The target is thioredoxin from Coprothermobacter.

Target sequence: MVEVTAQNFEQEVKSETDKLVLVDFWSEKCEKCMALMPEVEELEKKYADKVKFAKVDAAKDRRFCWSLKVMSLPTFQLYKNGEKVDEITQDVTVDKIEEMINKYL

Starting binder sequence: SNNYSRRELRSIVEFLLEVLKIRTGGKYAREIERMLRKVKTMNYRELERVLERLEEIFLKNKKFEN

Backbone model:
């Protein structure tokens, strides 16, 4: 999974036009984030051809997360052609993440 | 690097004020709406001061009082 910050967000997310970009907002203190991680890693393998998986460590830069309108963890944002097209932040499961991905393929 | 433009700071402050309105159950909606209007004309320094106060509320467990 590509690590994304305010410094490389344009390059890694906004400029990616060949694949969807799934942005995983997490922190090590987020128990739900950590519990999801193995499942999200398997999801990455399944969709590697069509979806670029990126992660943002919210503990490192909260202002960046807020600039993307992320207030709670876990949050997953989906980008298509440089624009956010969907987001999930409540009752997140890997199945719901996969449903979201398939909606925009 | 970590320097945000005035437009970006305004966007962050507006977002946090909207979240604060929700988390306080609308108790301070009128005051928060007044601040949202003032934020539209704030300069960089004013926005940064507001953002710093909002950071104290959300990151350091400071409660919004009055």
């Amino acid at each position: 999974m590509v690590e994304v910050t305010a410094q490389n967000f344009e390059q890694e997310v906004k400029s990616e036009t060949d694949k969807l970009v799934l942005v995983d907002f997490w922190s090590e203190k987020c128990e739900k984030c950590m519990a999801l991680m193995p499942e999200v890693e398997e999801l990455e393998k399944k969709y590697a051809d069509k979806v670029k998986f990126a992660k943002v460590d919210a503990a490192k830069d909260r202002r960046f997360c807020w600039s993307l309108k992320v207030m709670s963890l876990p949050t997953f944002q989906l980008y298509k052609n440089g624009e956010k097209v969907d987001e999930i932040t409540q009752d997140v499961t890997v199945d719901k993440i996969e449903e979201m991905i398939n909606k925009y393929l | 690097s970590n320097n945000y433009s005035r437009r970006e700071l305004r966007s962050i402050v507006e977002f946090l004020l909207e979240v604060l309105k929700i988390r306080t159950g609308g108790k301070y909606a009128r005051e928060i709406e007044r601040m949202l209007r003032k934020v539209k004309t704030m300069n960089y320094r004013e926005l940064e001061r507001v953002l710093e106060r909002l950071e104290e509320i959300f990151l350091k467990n400071k409660k919004f009082e009055n």

All structures and binding outcomes here are computed predictions, not measurements.

## Design 1: E55→M + F58→W

In binder helix 3, E55 forms a salt bridge with target R63 and lies against target W66, while F58 contacts target M71. The variant is predicted to bind far worse than the starting design, with no reliable placement. Lost charge pairing or the bulkier ring could be responsible.

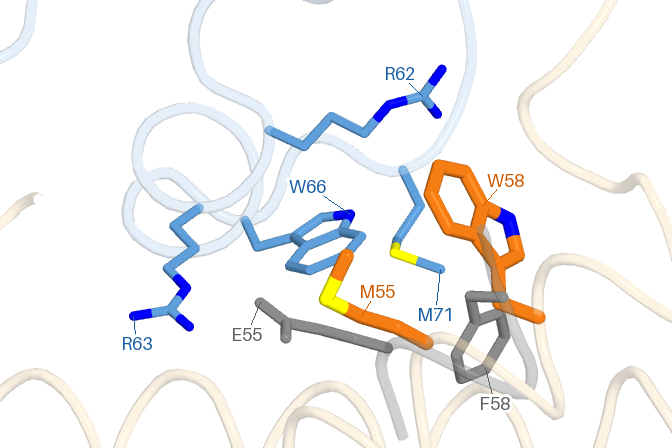
E55→M + F58→W near target R62, R63, W66 and M71, with old side chains gray, new ones orange and target residues blue. Throughout, dashed lines are the polar contacts of just the one model drawn; the discussion ignores those that don't recur across predictions.

## Design 2: E55→R + L59→E

Binder E55 pairs with target R63, and neighboring L59 rests on target R62 and W66. With both changes applied, predicted binding is sharply reduced and the pose is uncertain. R55 would face a like charge, and E59 would put a carboxylate into a largely nonpolar contact.

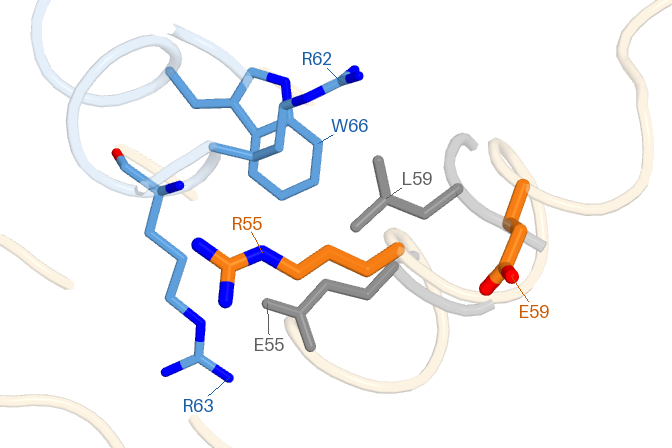
E55→R + L59→E overlaid on the earlier pose, near target R62, R63 and W66.

## Design 3: F15→I + L51→W

F15, in binder helix 1, spans target W66, K69, V70 and M71; L51, in helix 3, meets target R63 and W66. These changes yield a much looser predicted binder with no settled pose. Isoleucine may cover too little surface, or tryptophan may crowd the target helix.

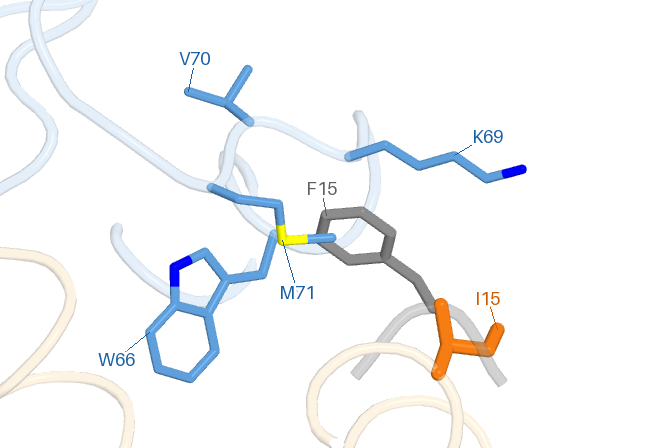
F15→I near target W66, K69, V70 and M71.

## Design 4: S1→Y + Y4→W

In the binder's N-terminal loop, S1 grazes target Q7, while Y4 leans on target R63 and hydrogen-bonds to the backbone of target F64. The variant is expected to bind far worse and cannot be placed reliably. Tryptophan may be unable to reproduce the tyrosine's hydrogen bond.

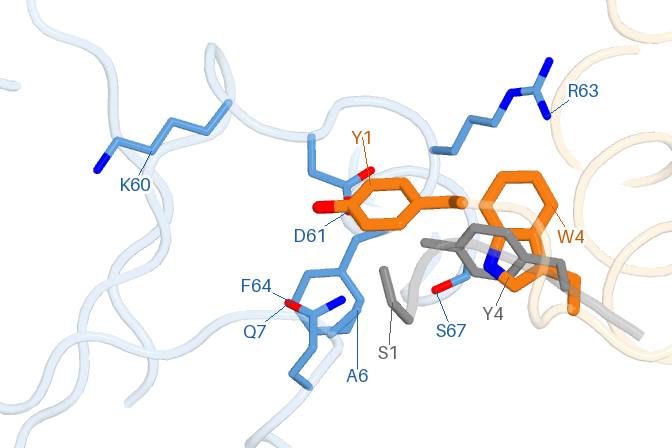
S1→Y + Y4→W overlaid on the earlier pose, near target A6, Q7, R63 and F64.

## Design 5: F15→T + R23→Y + L59→I

Binder F15 covers target W66 and the K69–M71 loop, R23 touches target M71, and L59 contacts target R62 and W66. With these changes, modelled binding falls steeply and no dependable pose emerges. Replacing a broad ring with small, polar threonine is a plausible cause, though it is not isolated.

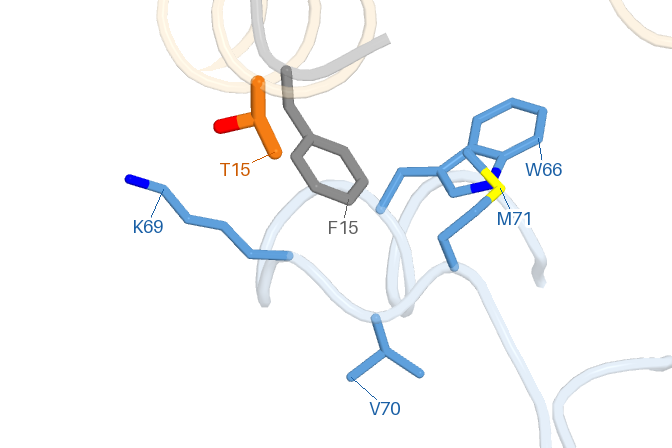
F15→T overlaid on the earlier pose, near target W66, K69, V70 and M71.

## Design 6: R34→K + Y44→S

Neither R34, in binder helix 2, nor Y44, in helix 3, contacts the target consistently. The changes yield a tighter predicted binder, which replaces the start as the working design. Both new residues stay off the interface, but binder E48 gains a salt bridge with target R63. Any effect is presumably indirect.

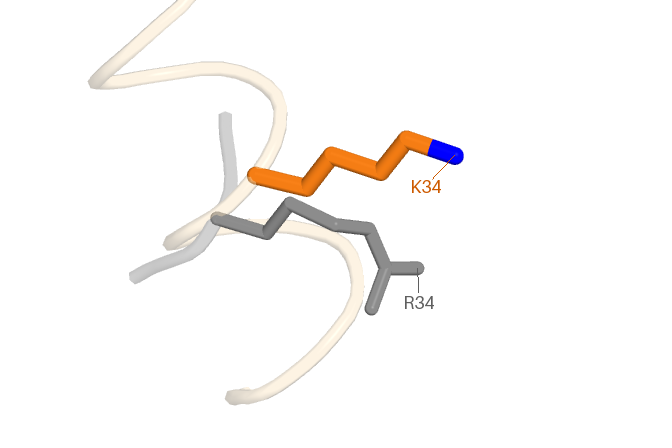
R34→K, with no target residue close enough to draw.

## Design 7: V19→A + E48→R + L59→F

Binder V19 contacts target M71, E48 pairs with target R63, and L59 lies against target R62 and W66. The variant is predicted to bind far worse than the working design. A19 only brushes M71, R48 makes no lasting contact, and F59 keeps R62 but loses W66. Reversing the charge beside R63 is a likely contributor.

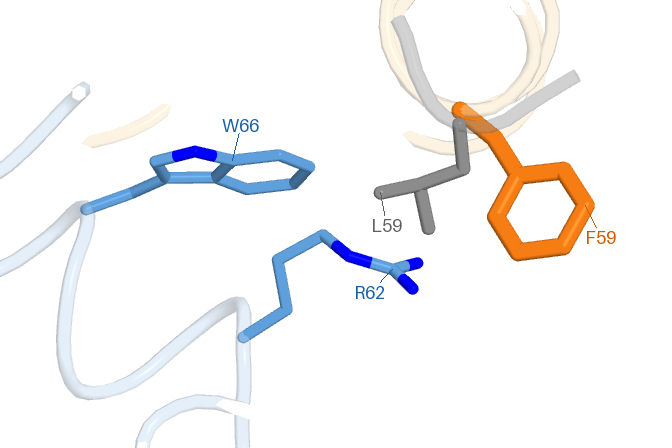
L59→F near target R62 and W66.

## Design 8: I12→L + F58→Y

I12, in binder helix 1, touches target R63, W66 and S67, and F58 touches target M71. With both changes, predicted binding is reduced. L12 retains only W66, while Y58 contacts target R62, W66 and M71 and hydrogen-bonds to the M71 backbone.

The pose shifts: binder E65 gains a salt bridge with target R62, but binder Y4 loses its hydrogen bond and F15 leaves target W66. The new contacts apparently do not compensate for those lost.

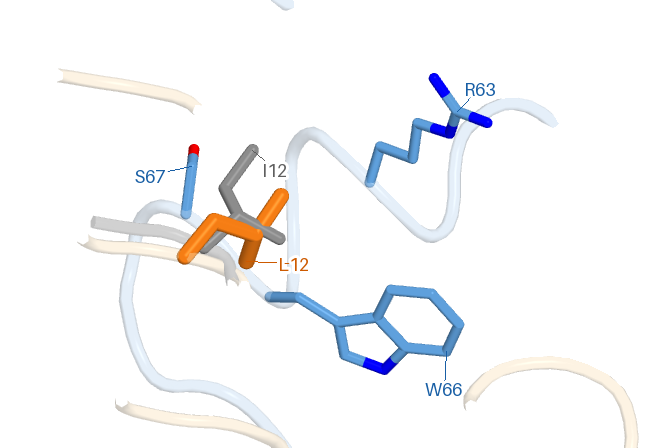
I12→L near target R63, W66 and S67.

## Design 9: F15→V + L16→M

Binder F15 spans target W66 and K69–M71, and adjacent L16 also rests on W66. The pair yields a far looser predicted binder without a reliable pose. Valine probably cannot fill the ring's space, and flexible methionine may not make up the difference.

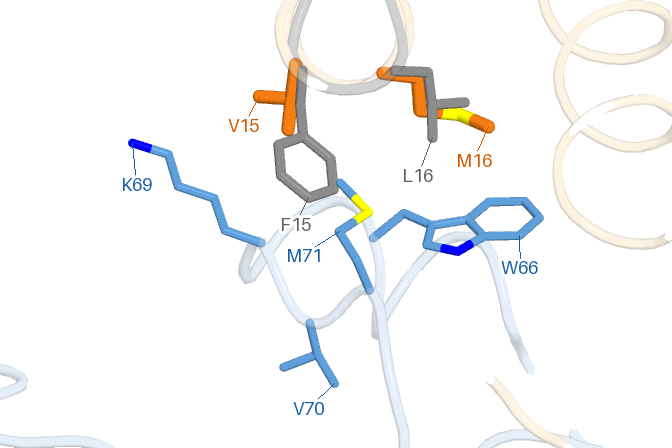
F15→V + L16→M near target W66, K69, V70 and M71.

## Design 10: N2→H + K63→F + E65→I

These three polar residues lie in the binder's terminal loops, without steady target contacts. The variant is predicted to bind better and becomes the working design. H2 meets target A6, F63 skims target M71, and I65 settles against target A58, A59, R62 and L73.

Binder F64 also engages target R62, W66 and M71, although binder L59 leaves W66. A more hydrophobic tail seems to extend the interface onto a mostly nonpolar patch.

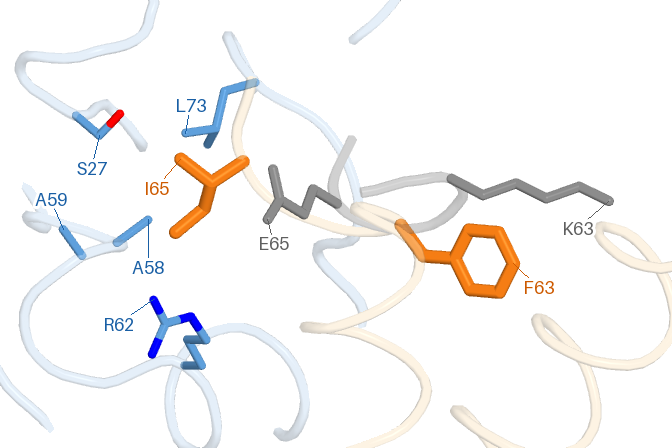
K63→F + E65→I near target A58, A59, R62 and L73, with the old binder overlaid on the new pose.

## Design 11: S11→L + L16→F + E55→Q

Binder S11 lightly touches target K69, L16 contacts target W66, and E55 meets both W66 and its salt-bridge partner, target R63. With these changes, expected binding is greatly reduced and the placement is uncertain. Glutamine keeps glutamate's shape without its charge, which may matter, as may the added bulk in helix 1.

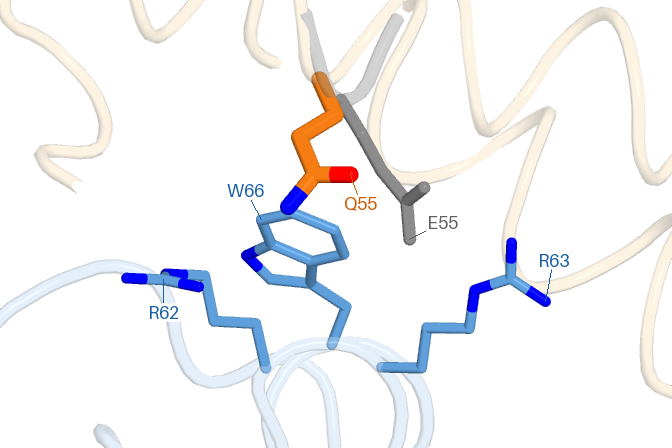
E55→Q overlaid on the earlier pose, near target R62, R63 and W66.

## Design 12: Y4→F + L51→Q

Binder Y4 hydrogen-bonds to the backbone of target F64, and both Y4 and L51 lie against target R63. The changes yield a much looser predicted binder. F4 contacts target R63, F64 and S67 but loses the hydrogen bond, while Q51 hydrogen-bonds to R63 and touches target W66.

Binder E55 switches its salt bridge from target R63 to R62, and binder I65 leaves target A58. The missing hydroxyl or the rearrangement around R63 could explain the decline.

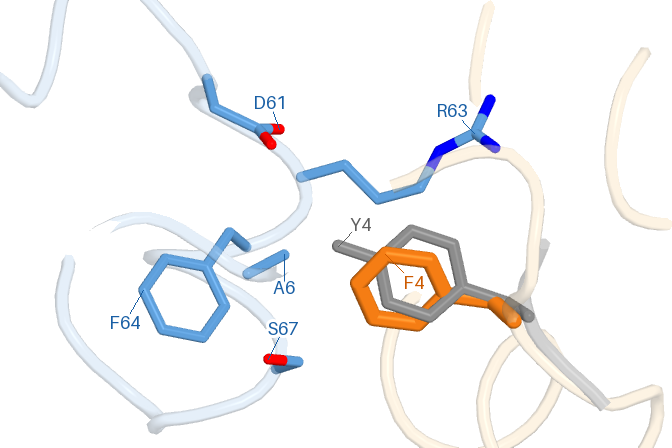
Y4→F near target R63, F64 and S67.

## Design 13: V19→S + I22→V

In binder helix 1, V19 contacts target M71 and I22 has no persistent target partner. The variant is predicted to bind better and is carried forward as the working design. S19 still touches M71 and V22 remains off the interface, so the contacts do not explain the gain.

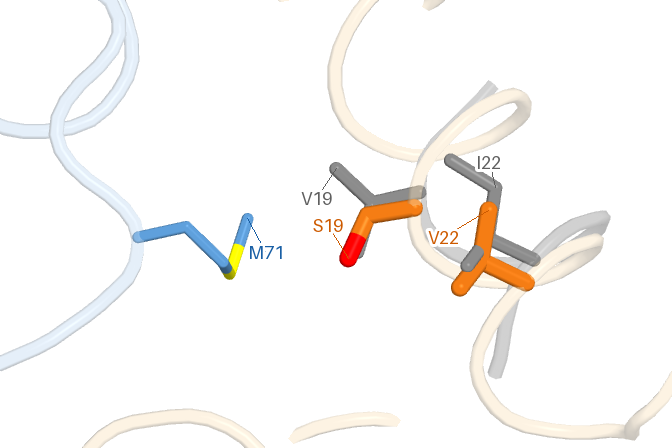
V19→S + I22→V near target M71.

## Design 14: S19→V + F63→K

Binder S19 rests against target M71, which binder F63 only grazes. With both starting residues restored, predicted binding is strongly reduced. V19 keeps the M71 contact, but K63 makes no steady one. Binder S11 loses a hydrogen bond to target K69, and binder F64 loses target A58 and C65. Since design 10 accommodates V19, the likelier cause is the loss of F63, which may help position the tail.

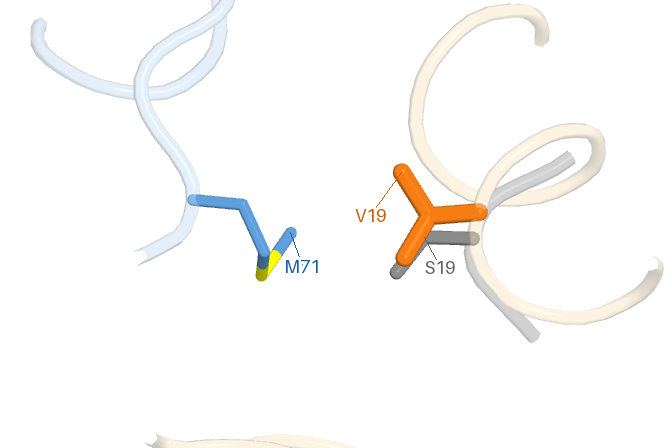
S19→V near target M71.

## Design 15: F58→I + I65→V

Binder F58 touches target M71, and binder I65 contacts target A58, A59, R62 and L73. These changes yield a tighter predicted binder, the new working design. I58 reaches both W66 and M71, while V65 keeps its partners except R62.

Binder R23 gains a hydrogen bond to the target M71 backbone, and binder L51 contacts target W66. Smaller side chains may allow closer seating, consistent with the poorer predictions for variants carrying W58 or Y58.

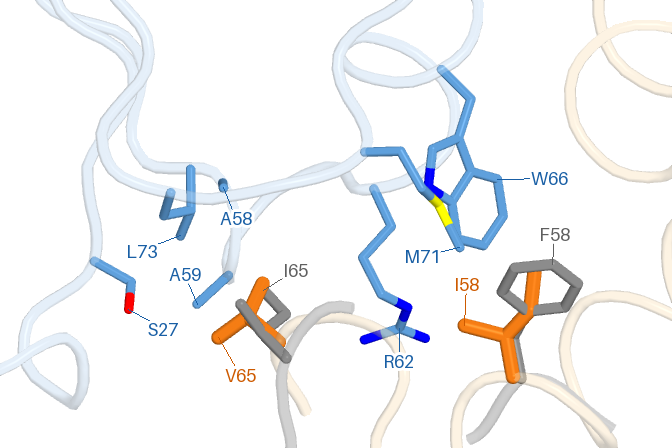
F58→I + I65→V near target A58, A59, R62, W66, M71 and L73.

## Design 16: Y4→S + F15→V

Binder Y4 hydrogen-bonds to the target F64 backbone, and F15 covers target W66 and K69–M71. The variant is predicted to bind far worse, with no trustworthy pose. Serine is probably too short to reach that backbone, and valine too small to replace the ring.

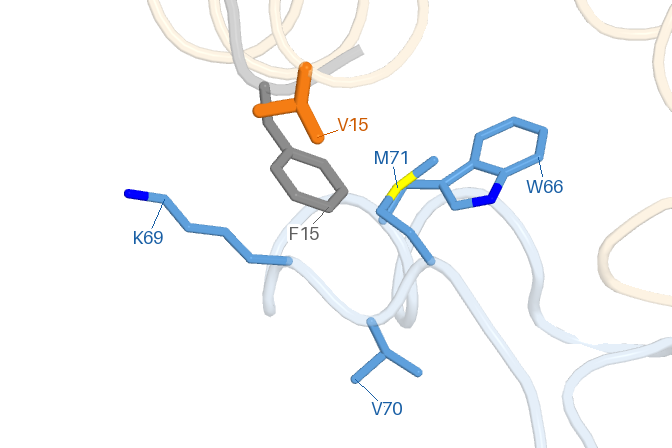
F15→V near target W66, K69, V70 and M71.

## Final design and target preferences

Design 15 is the best overall, with a confidently modelled interface and far better predicted binding than the start. It carries N2→H + V19→S + I22→V + R34→K + Y44→S + F58→I + K63→F + E65→V.

Final binder sequence: SHNYSRRELRSIVEFLLESLKVRTGGKYAREIEKMLRKVKTMNSRELERVLERLEEIILKNKFFVN

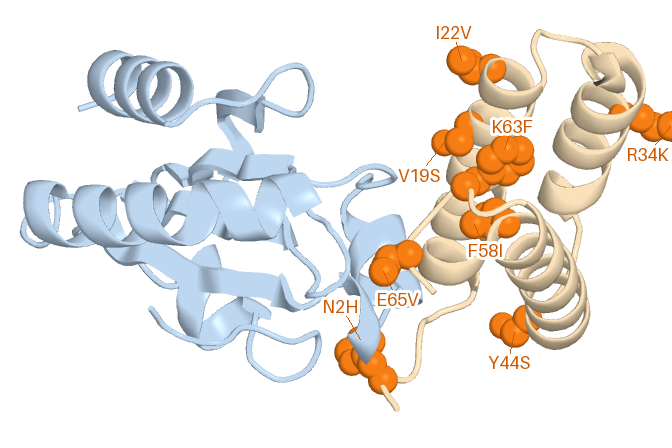
The final complex, with the target pale blue, the binder pale orange and side chains differing from the start as orange spheres.

The predictions favor hydrophobic coverage of target W66 and M71, supplied by aromatic F15 and aliphatic I12, L16, L51 and I58 on the binder. They also favor a nonpolar tail, with binder F63 beside a broadly engaged F64, and V65 against target A58, A59 and L73. Binder L59 rests on target R62.

Around this core, the favored polar contacts are acidic binder residues at 48 and 55 for target R63, and hydrogen bonds from binder Y4 to the target F64 backbone, S11 to target K69, and R23 to the target M71 backbone.

The predictions disfavor shrinking binder F15, replacing Y4, removing the negative charge at 48 or 55, enlarging the ring at 58, and returning lysine to 63. Because every design combines changes, each single-position preference remains an inference.